# Mutating a minibinder against a Desulfomicrobium orale protein

The target is the PEP-CTERM protein-sorting domain-containing protein from Desulfomicrobium orale.

Target sequence: MFLNPGFLTEVTPVKAQPLIGQYDLTFLGKEAAYNNSLLRMPGSEVIFKNSVTAVGETRANMDIASLWFESGLDGNRLAANVWPDDDSCVRIFRLLEDMTVNSIFLTKGMYLIGFNDMCTVDRDFDDMIISAKAVPVPGAVWLLSAGLAGVIGMRRRNRA

Starting binder sequence: NHLTIMLMKQLLNELNEIEMGPNDEDLLHAVVVAKNAAHAATQEAAAATAADEELSPEEREKKEEEVEEMRELLDQIIERVAELDREYRAAQ

Computed backbone of the complex, before any changes:
């Protein structure tokens, strides 16, 4: 098993909404008999594929909302960026400390996204494993100011 | 970093006073926009701290503490927004 319970805290299944924005993605490996893929939708562009992608291969500035895993077993597709759900075939973890995976150095605060192509066997989510590093939005504090003002404004309208 | 923390605390306070009803789609959208902005601001602060080679060890530790506080606030904001989304859906 690639992931140890002592190294990660689950980020999304209990506490979080789907991630947002753009990420640099790195293929970290797999433990799977099937040729699973990560696709960009729409258009079904193959981003990573178990049979050909080298560990450490990176794709920059990928919009997390557009990404889908595809099972090499039955061709079923599911969004890589999912609501926390105990039955989901995808898990998203946020790193609480620096760590190394298959000789790839990962820093605290990055995410790991794991896929389980059968959903029912052992549920270790290592049938494709990728890391996601957020691409920062310059001036995001101004976006936060505007967002807060928007919430306050909407609350006043609704409280009439 | 202090401005961002203050804004995130204010956002969380506002979110904690919201009750979603069936006609609150626009409010929910505003809440999600604000949460996404808090997420982006936290990531920007983390990246800026990591990239700043001029920080002393003491300054770096302080800024990393601030970033961790932002992450804790962000987790609470994300959880509260998920609750509001569920309330909205239940009201439909």
């Amino acid at each position: 098993m690639f992931l140890n319970p002592g190294f990660l805290t689950e980020v999304t299944p209990v506490k979080a909404q789907p991630l947002i924005g753009q990420y640099d993605l790195t293929f970290l490996g797999k433990e799977a008999a099937y040729n699973n893929s990560l696709l960009r939708m729409p258009g079904s562009e193959v981003i990573f594929k178990n049979s050909v992608t080298a560990v450490g291969e990176t794709r920059a500035n990928m919009d997390i909302a557009s990404l889908w895993f595809e099972s090499g077993l039955d061709g079923n597709r599911l969004a890589a960026n999912v609501w926390p759900d105990d039955d989901s075939c995808v898990r998203i973890f946020r790193l609480l400390e620096d760590m190394t995976v298959n000789s790839i150095f990962l820093t605290k605060g990055m995410y790991l996204i794991g896929f389980n192509d059968m959903c029912t066997v052992d549920r270790d989510f290592d049938d494709m494993i990728i890391s996601a590093k957020a691409v920062p939005v310059p001036g995001a504090v101004w976006l936060l100011s505007a967002g807060l003002a928007g919430v306050i404004g909407m609350r006043r309208r609704n409280r009439a | 970093n202090h401005l961002t923390i203050m804004l995130m605390k204010q956002l969380l306070n506002e979110l904690n006073e919201i009750e979603m009803g069936p006609n609150d789609e626009d409010l929910l959208h505003a809440v999600v926009v604000a949460k996404n902005a808090a997420h982006a601001a936290t990531q920007e602060a983390a990246a800026a701290t990591a990239a700043d080679e001029e920080l002393s060890p003491e300054e770096r530790e302080k800024k990393e503490e601030e970033v961790e506080e932002m992450r804790e606030l962000l987790d609470q904001i994300i959880e509260r927004v998920a609750e509001l989304d569920r309330e909205y859906r239940a009201a439909q």

All structures here are computed predictions, and every outcome comes from evaluating their interfaces, not from measurement.

## K35->R

Problem: Binder K35, in helix 2, only grazes target Q17. What does arginine do here?

Solution: Predicted affinity is about the same, so the starting sequence remains the working design. R35 rests against target I20, but this contact brings no evident gain.

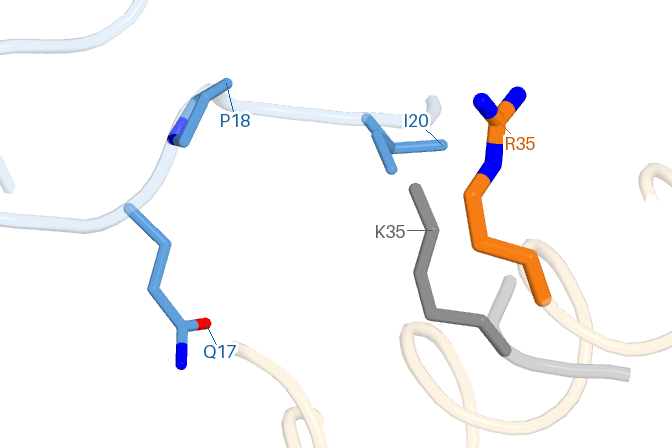
Binder mutation K35->R, with the old side chain in gray, the new one in orange and target Q17, P18 and I20 in blue. Throughout, dashed lines are the polar contacts of just the one model drawn; the text follows the consensus of the predictions, so the two can differ.

## L11->E

Problem: Binder L11, in helix 1, lies against target L148. How does glutamate compare?

Solution: The modelled interaction gets weaker, and L11 stays. E11 only brushes target L144 and L148. Binder M8 gains contact with target L144, but binder L7, A37 and Q43 lose theirs with target S145, L144 and A134, respectively. A charged group probably suits this greasy face of the target helix poorly.

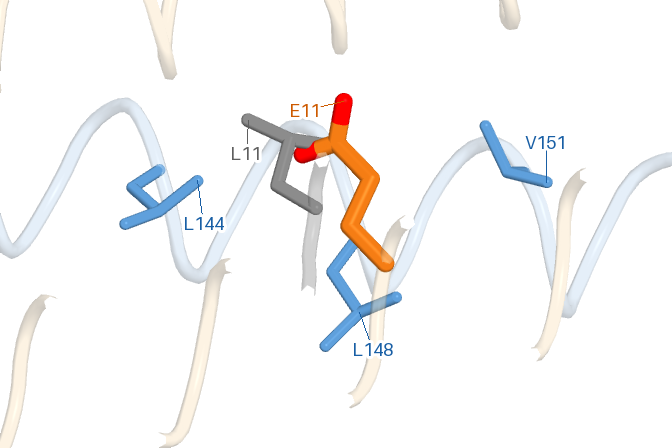
L11->E beside target L144, L148 and V151.

## E44->M

Problem: Binder E44, in helix 2, touches target P138 and A140 and hydrogen-bonds to the backbone of G139 and A140. What follows from a change to methionine?

Solution: The mutation is expected to hurt and is dropped. M44 contacts target P136 and A140, but the hydrogen bonds are gone. Nonpolar contact apparently cannot replace a carboxylate's hold on the backbone where the target helix begins.

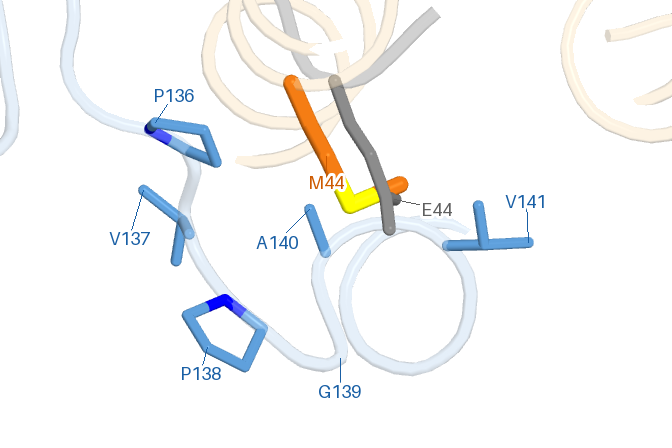
E44->M with the target stretch from P136 to V141.

## Q43->W

Problem: Binder Q43, in helix 2, sits against target A134. How does tryptophan fare?

Solution: Predicted affinity decreases, so Q43 is retained. Despite its size, W43 hardly reaches target A134, which suggests that the rigid ring cannot settle where the slimmer glutamine fits.

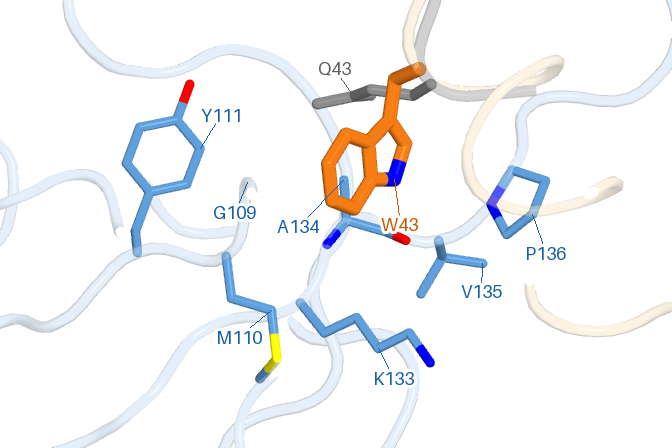
Q43->W among target residues including Y111, A134 and P136.

## A41->G

Problem: Binder A41, in helix 2, meets target A140. What happens when its methyl group is removed?

Solution: This variant is inferior by the score and is set aside. G41 keeps only a faint contact with target A140. The methyl probably fills a small space, and glycine may also loosen the binder helix.

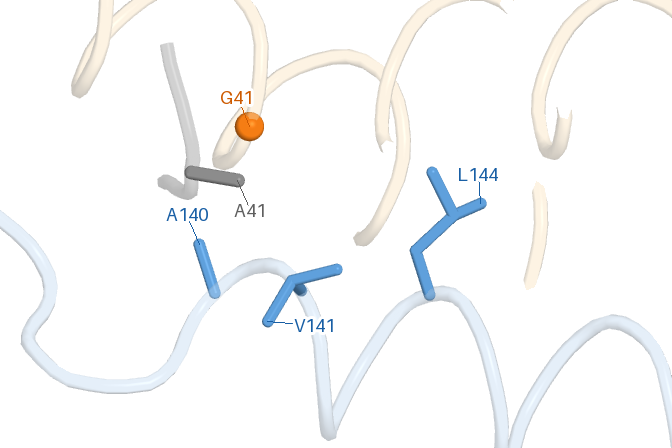
A41->G near target A140, V141 and L144.

## I18->V/K35->M/A82->Y

Problem: Binder loop residue I18 leans on target R155, while binder K35 and A82 (helix 3) just skim target Q17 and W83, respectively. What do these mutations do together?

Solution: The modelled interaction is essentially unchanged, and none is carried forward. V18 still meets target R155, M35 contacts Q17 and W83, and Y82 lies against W83. Binder E14 also reaches target L148. The added contacts give no net benefit, though opposing effects could be hidden in the combination.

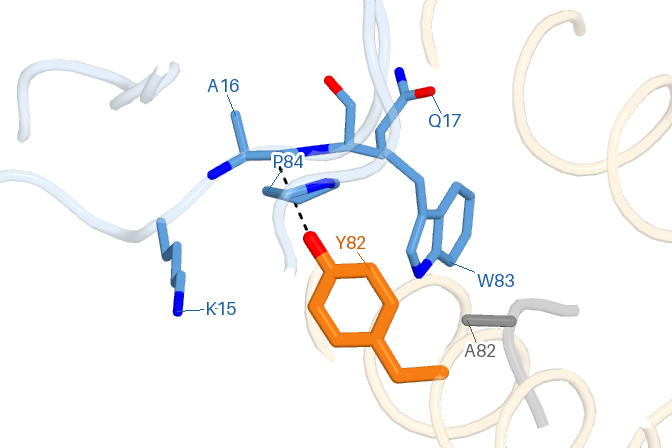
A82->Y with target residues including Q17, W83 and P84.

## N36->H

Problem: Binder N36, in helix 2, rests on target I20. Does histidine change the prediction?

Solution: The variant is about level by the score, and N36 stays. H36 has only marginal contact with target I20, so close packing from this position seems to matter little.

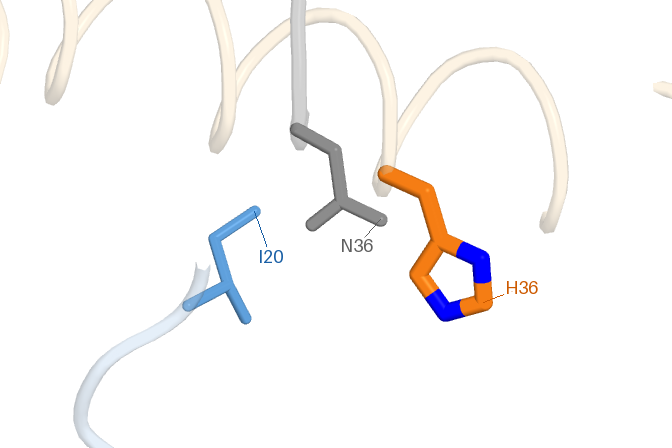
N36->H next to target I20.

## L7->M

Problem: Binder L7, in helix 1, contacts target L144 and S145. What is the effect of methionine?

Solution: Predicted affinity holds roughly steady, and the working design keeps L7. M7 retains both contacts and adds target L148. Binder L11 gains target V151, while binder L3 loses target V141. These hydrophobic gains and losses may cancel.

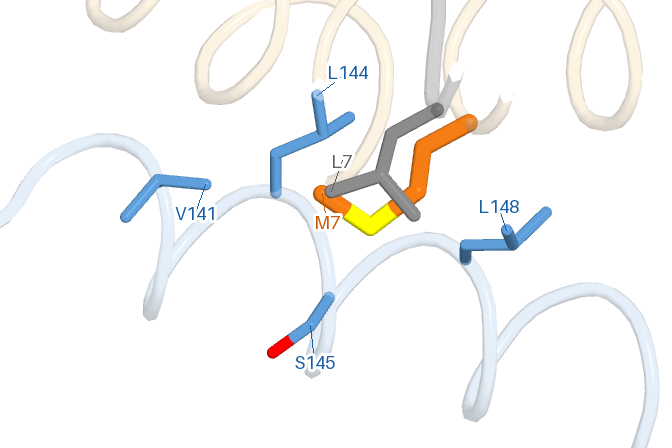
L7->M alongside target V141, L144, S145 and L148.

## T4->D/K35->R/D75->Y

Problem: Binder T4, in helix 1, lightly touches target V141 and L144, and binder K35 grazes target Q17. Binder D75, in helix 3, forms a salt bridge with target R94. How does the combined variant compare?

Solution: The modelled interaction gets stronger, and this becomes the working design. D4 settles against target V141 and R35 against I20, while Y75 gives up the salt bridge and only brushes Q17. Binder M8 and I78 gain target L144 and I20, respectively, and binder A47 loses target P136.

K35->R was neutral alone, which points toward the other mutations or a joint effect, but none can be credited individually.

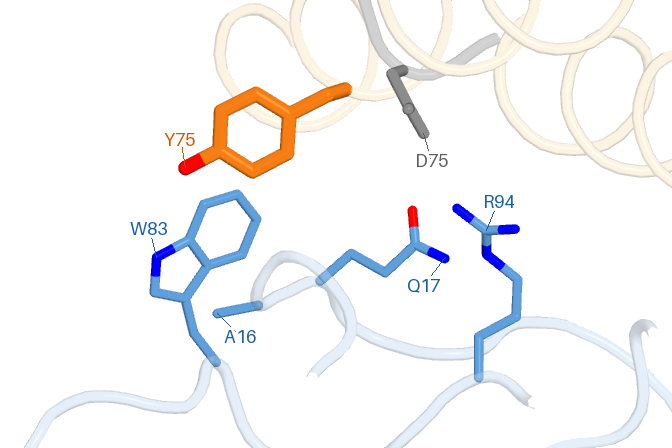
D75->Y with target A16, Q17, W83 and R94.

## A41->R

Problem: Binder A41 still sits against target A140. What happens with a long, charged arginine in its place?

Solution: The mutation is predicted to destabilize the complex severely and is rejected. The binder cannot be placed reliably, so no new contacts can be described. Together with the glycine result, this suggests a tight space that rewards a methyl group but cannot hold arginine.

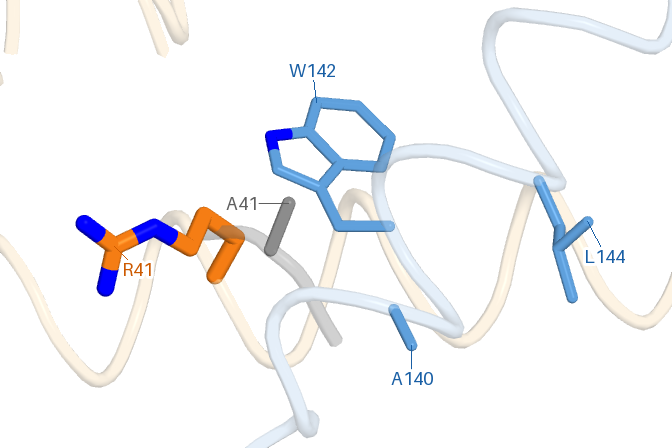
A41->R near target A140, W142 and L144.

## H39->F

Problem: In the working design, binder H39 in helix 2 touches target I20 and hydrogen-bonds to its backbone. How does the nonpolar ring of phenylalanine compare?

Solution: Predicted affinity increases, and F39 joins the working design. It lies against both target L19 and I20, although the hydrogen bond disappears and binder I78 loses target I20. A hydrophobic ring probably suits these aliphatic loop residues well enough to outweigh the losses.

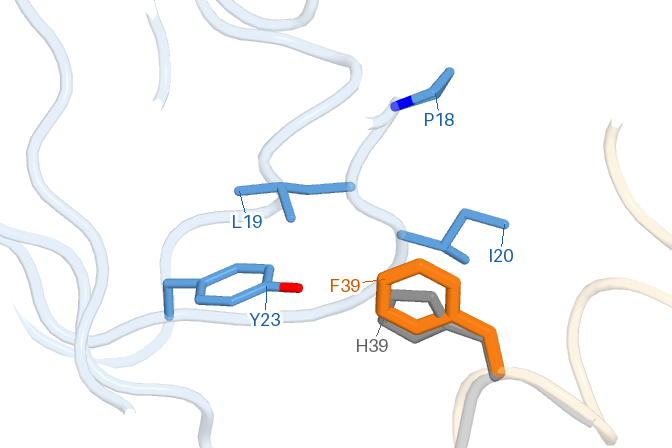
H39->F beside target P18, L19, I20 and Y23.

## Q10->Y/L11->I/F39->Y

Problem: Binder Q10 and L11 both contact target L148, and binder F39 covers target L19 and I20. What results from changing all three?

Solution: The variant is far inferior by the score and is discarded. Its binding arrangement is too uncertain for contacts to explain why. Extra bulk at 10, branching near the backbone at 11 or a hydroxyl at 39 could each be responsible.

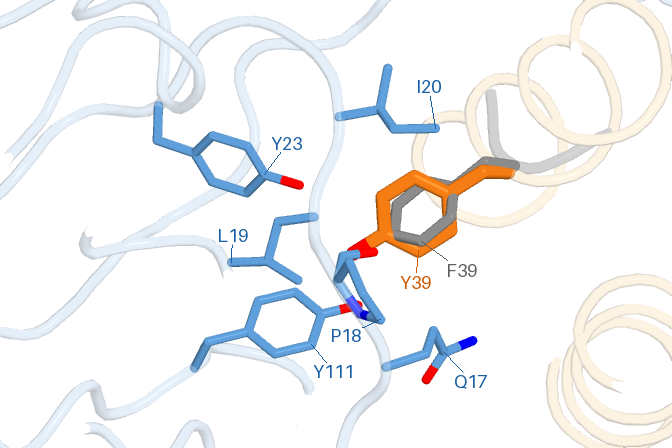
F39->Y among target residues including L19, I20, Y23 and Y111.

## Y75->Q

Problem: Binder Y75 now rests against target Q17. What does the smaller glutamine do?

Solution: The mutation is expected to help, so the working design takes Q75. The new side chain makes only slight contact with target Q17, and the contacts do not explain the gain. A flexible polar residue may simply be easier to accommodate here than an aromatic ring.

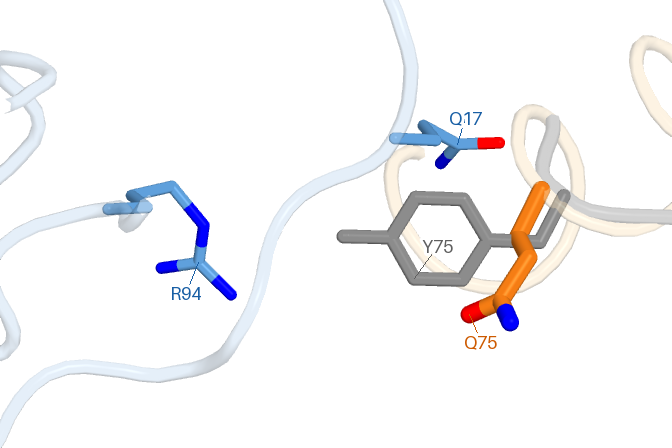
Y75->Q with target Q17 and R94.

## E14->D/N36->D/Q43->H

Problem: Binder E14, in helix 1, touches target I152 and forms a salt bridge with R155. Binder N36 meets target I20. Binder Q43 contacts target A134 and now hydrogen-bonds to Y23 and Y111. How does this set of mutations fare?

Solution: Predicted affinity decreases sharply, and the working design is unchanged. No dependable model of the complex emerges. Shorter reach at 14, a charge beside target I20 and disrupted hydrogen bonds at 43 are all plausible causes that this variant cannot separate.

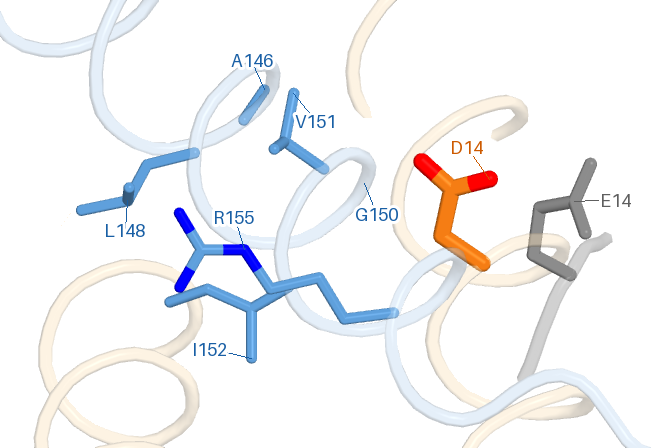
E14->D with target residues including L148, V151, I152 and R155.

## E64->I

Problem: Binder E64, in helix 3, forms a salt bridge with target K108. What is the effect of isoleucine?

Solution: The modelled interaction gets much weaker, so E64 stays. I64 scarcely contacts target K108, and binder Q43 loses its hydrogen bond to target Y111. The charge pair may both attract the target and help align other parts of the interface.

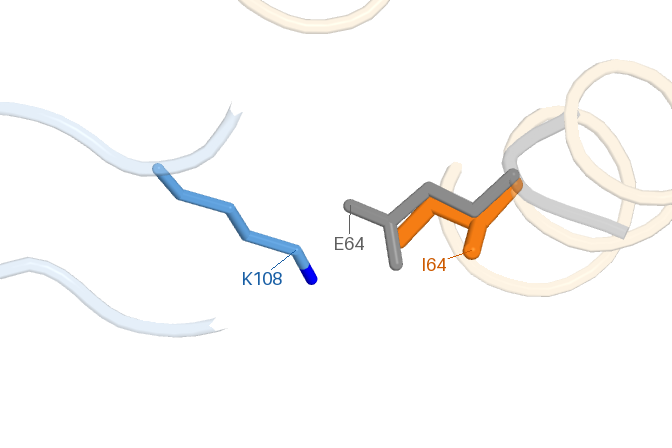
E64->I next to target K108.

## F39->H

Problem: Binder F39 lies against target L19 and I20. What happens if histidine returns now that Q75 is in place?

Solution: The reversal is expected to hurt greatly, and F39 is kept. H39 touches both target residues and regains the hydrogen bond to the I20 backbone. As the earlier swap suggested, hydrophobic character seems to count for more here, perhaps because the bond does not repay the cost of removing water from histidine.

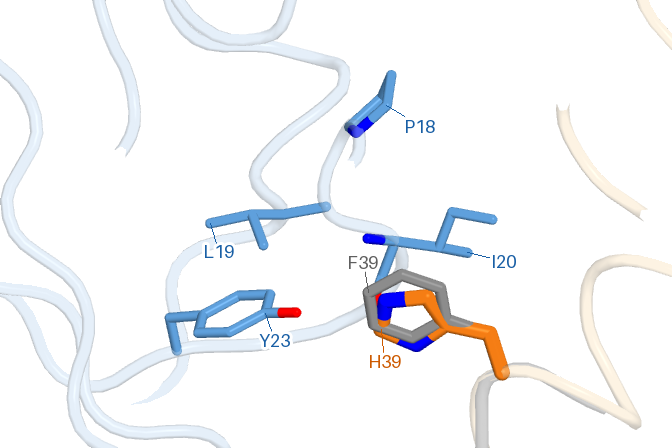
F39->H beside target P18, L19, I20 and Y23.

## E14->D

Problem: Binder E14 contacts target I152 and pairs with the charge of R155. What does shortening it to aspartate do on its own?

Solution: This is predicted to destabilize the complex, and E14 remains. D14 keeps the salt bridge but loses target I152, and the bridge between binder E68 and target R94 also disappears. Glutamate's extra methylene probably supplies useful packing. The setback is smaller than with E14->D/N36->D/Q43->H, suggesting that at least one of the other mutations contributed there.

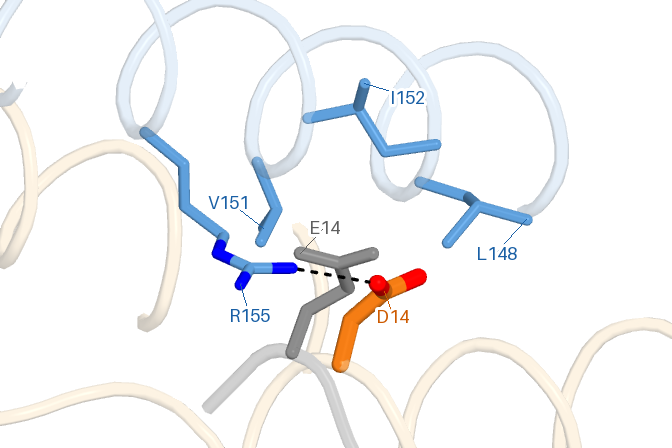
E14->D near target L148, V151, I152 and R155.

## The final design and what the target wants

The best design overall carries T4->D/K35->R/H39->F/D75->Q. It is far superior to the start by the score, and its interface is predicted with confidence.

Final binder sequence: NHLDIMLMKQLLNELNEIEMGPNDEDLLHAVVVARNAAFAATQEAAAATAADEELSPEEREKKEEEVEEMRELLQQIIERVAELDREYRAAQ

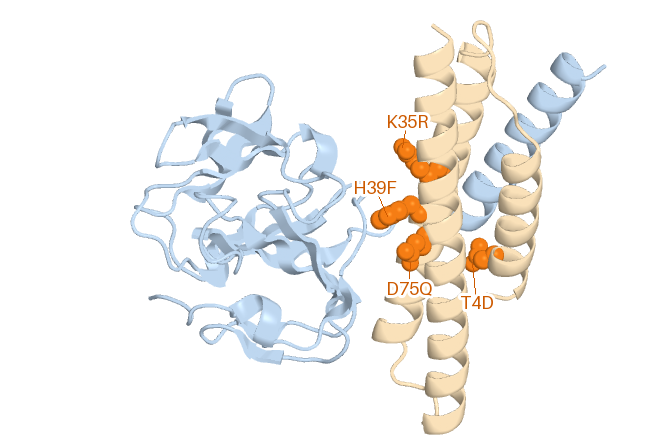
The whole final complex, with the target in pale blue, the binder in pale orange and the side chains that differ from the start as orange spheres.

Along the target helix that begins at A140, the predictions favor a close-fitting, largely nonpolar binder face. This means leucine at 11, leucine or methionine at 7, and alanine at 41. Binder glutamates flank that face: E44 hydrogen-bonds to the backbone at the start of the target helix, and E14 reaches both target I152 and R155.

Away from that helix, the predictions favor phenylalanine at binder position 39 against target L19 and I20, glutamine at 43 to hydrogen-bond with target Y23 and Y111, and an acidic residue at 64 opposite target K108. Glutamine is preferred to tyrosine at binder position 75, while 35 and 36 tolerate the single swaps tried. Binder D4 and R35 belong to a favorable combination, with no individual benefit established.

The changes to avoid in the binder, as modelled, are a negative charge at 11, a shorter acid at 14, histidine at 39, glycine or arginine at 41, tryptophan at 43, and hydrophobic replacements for E44 or E64.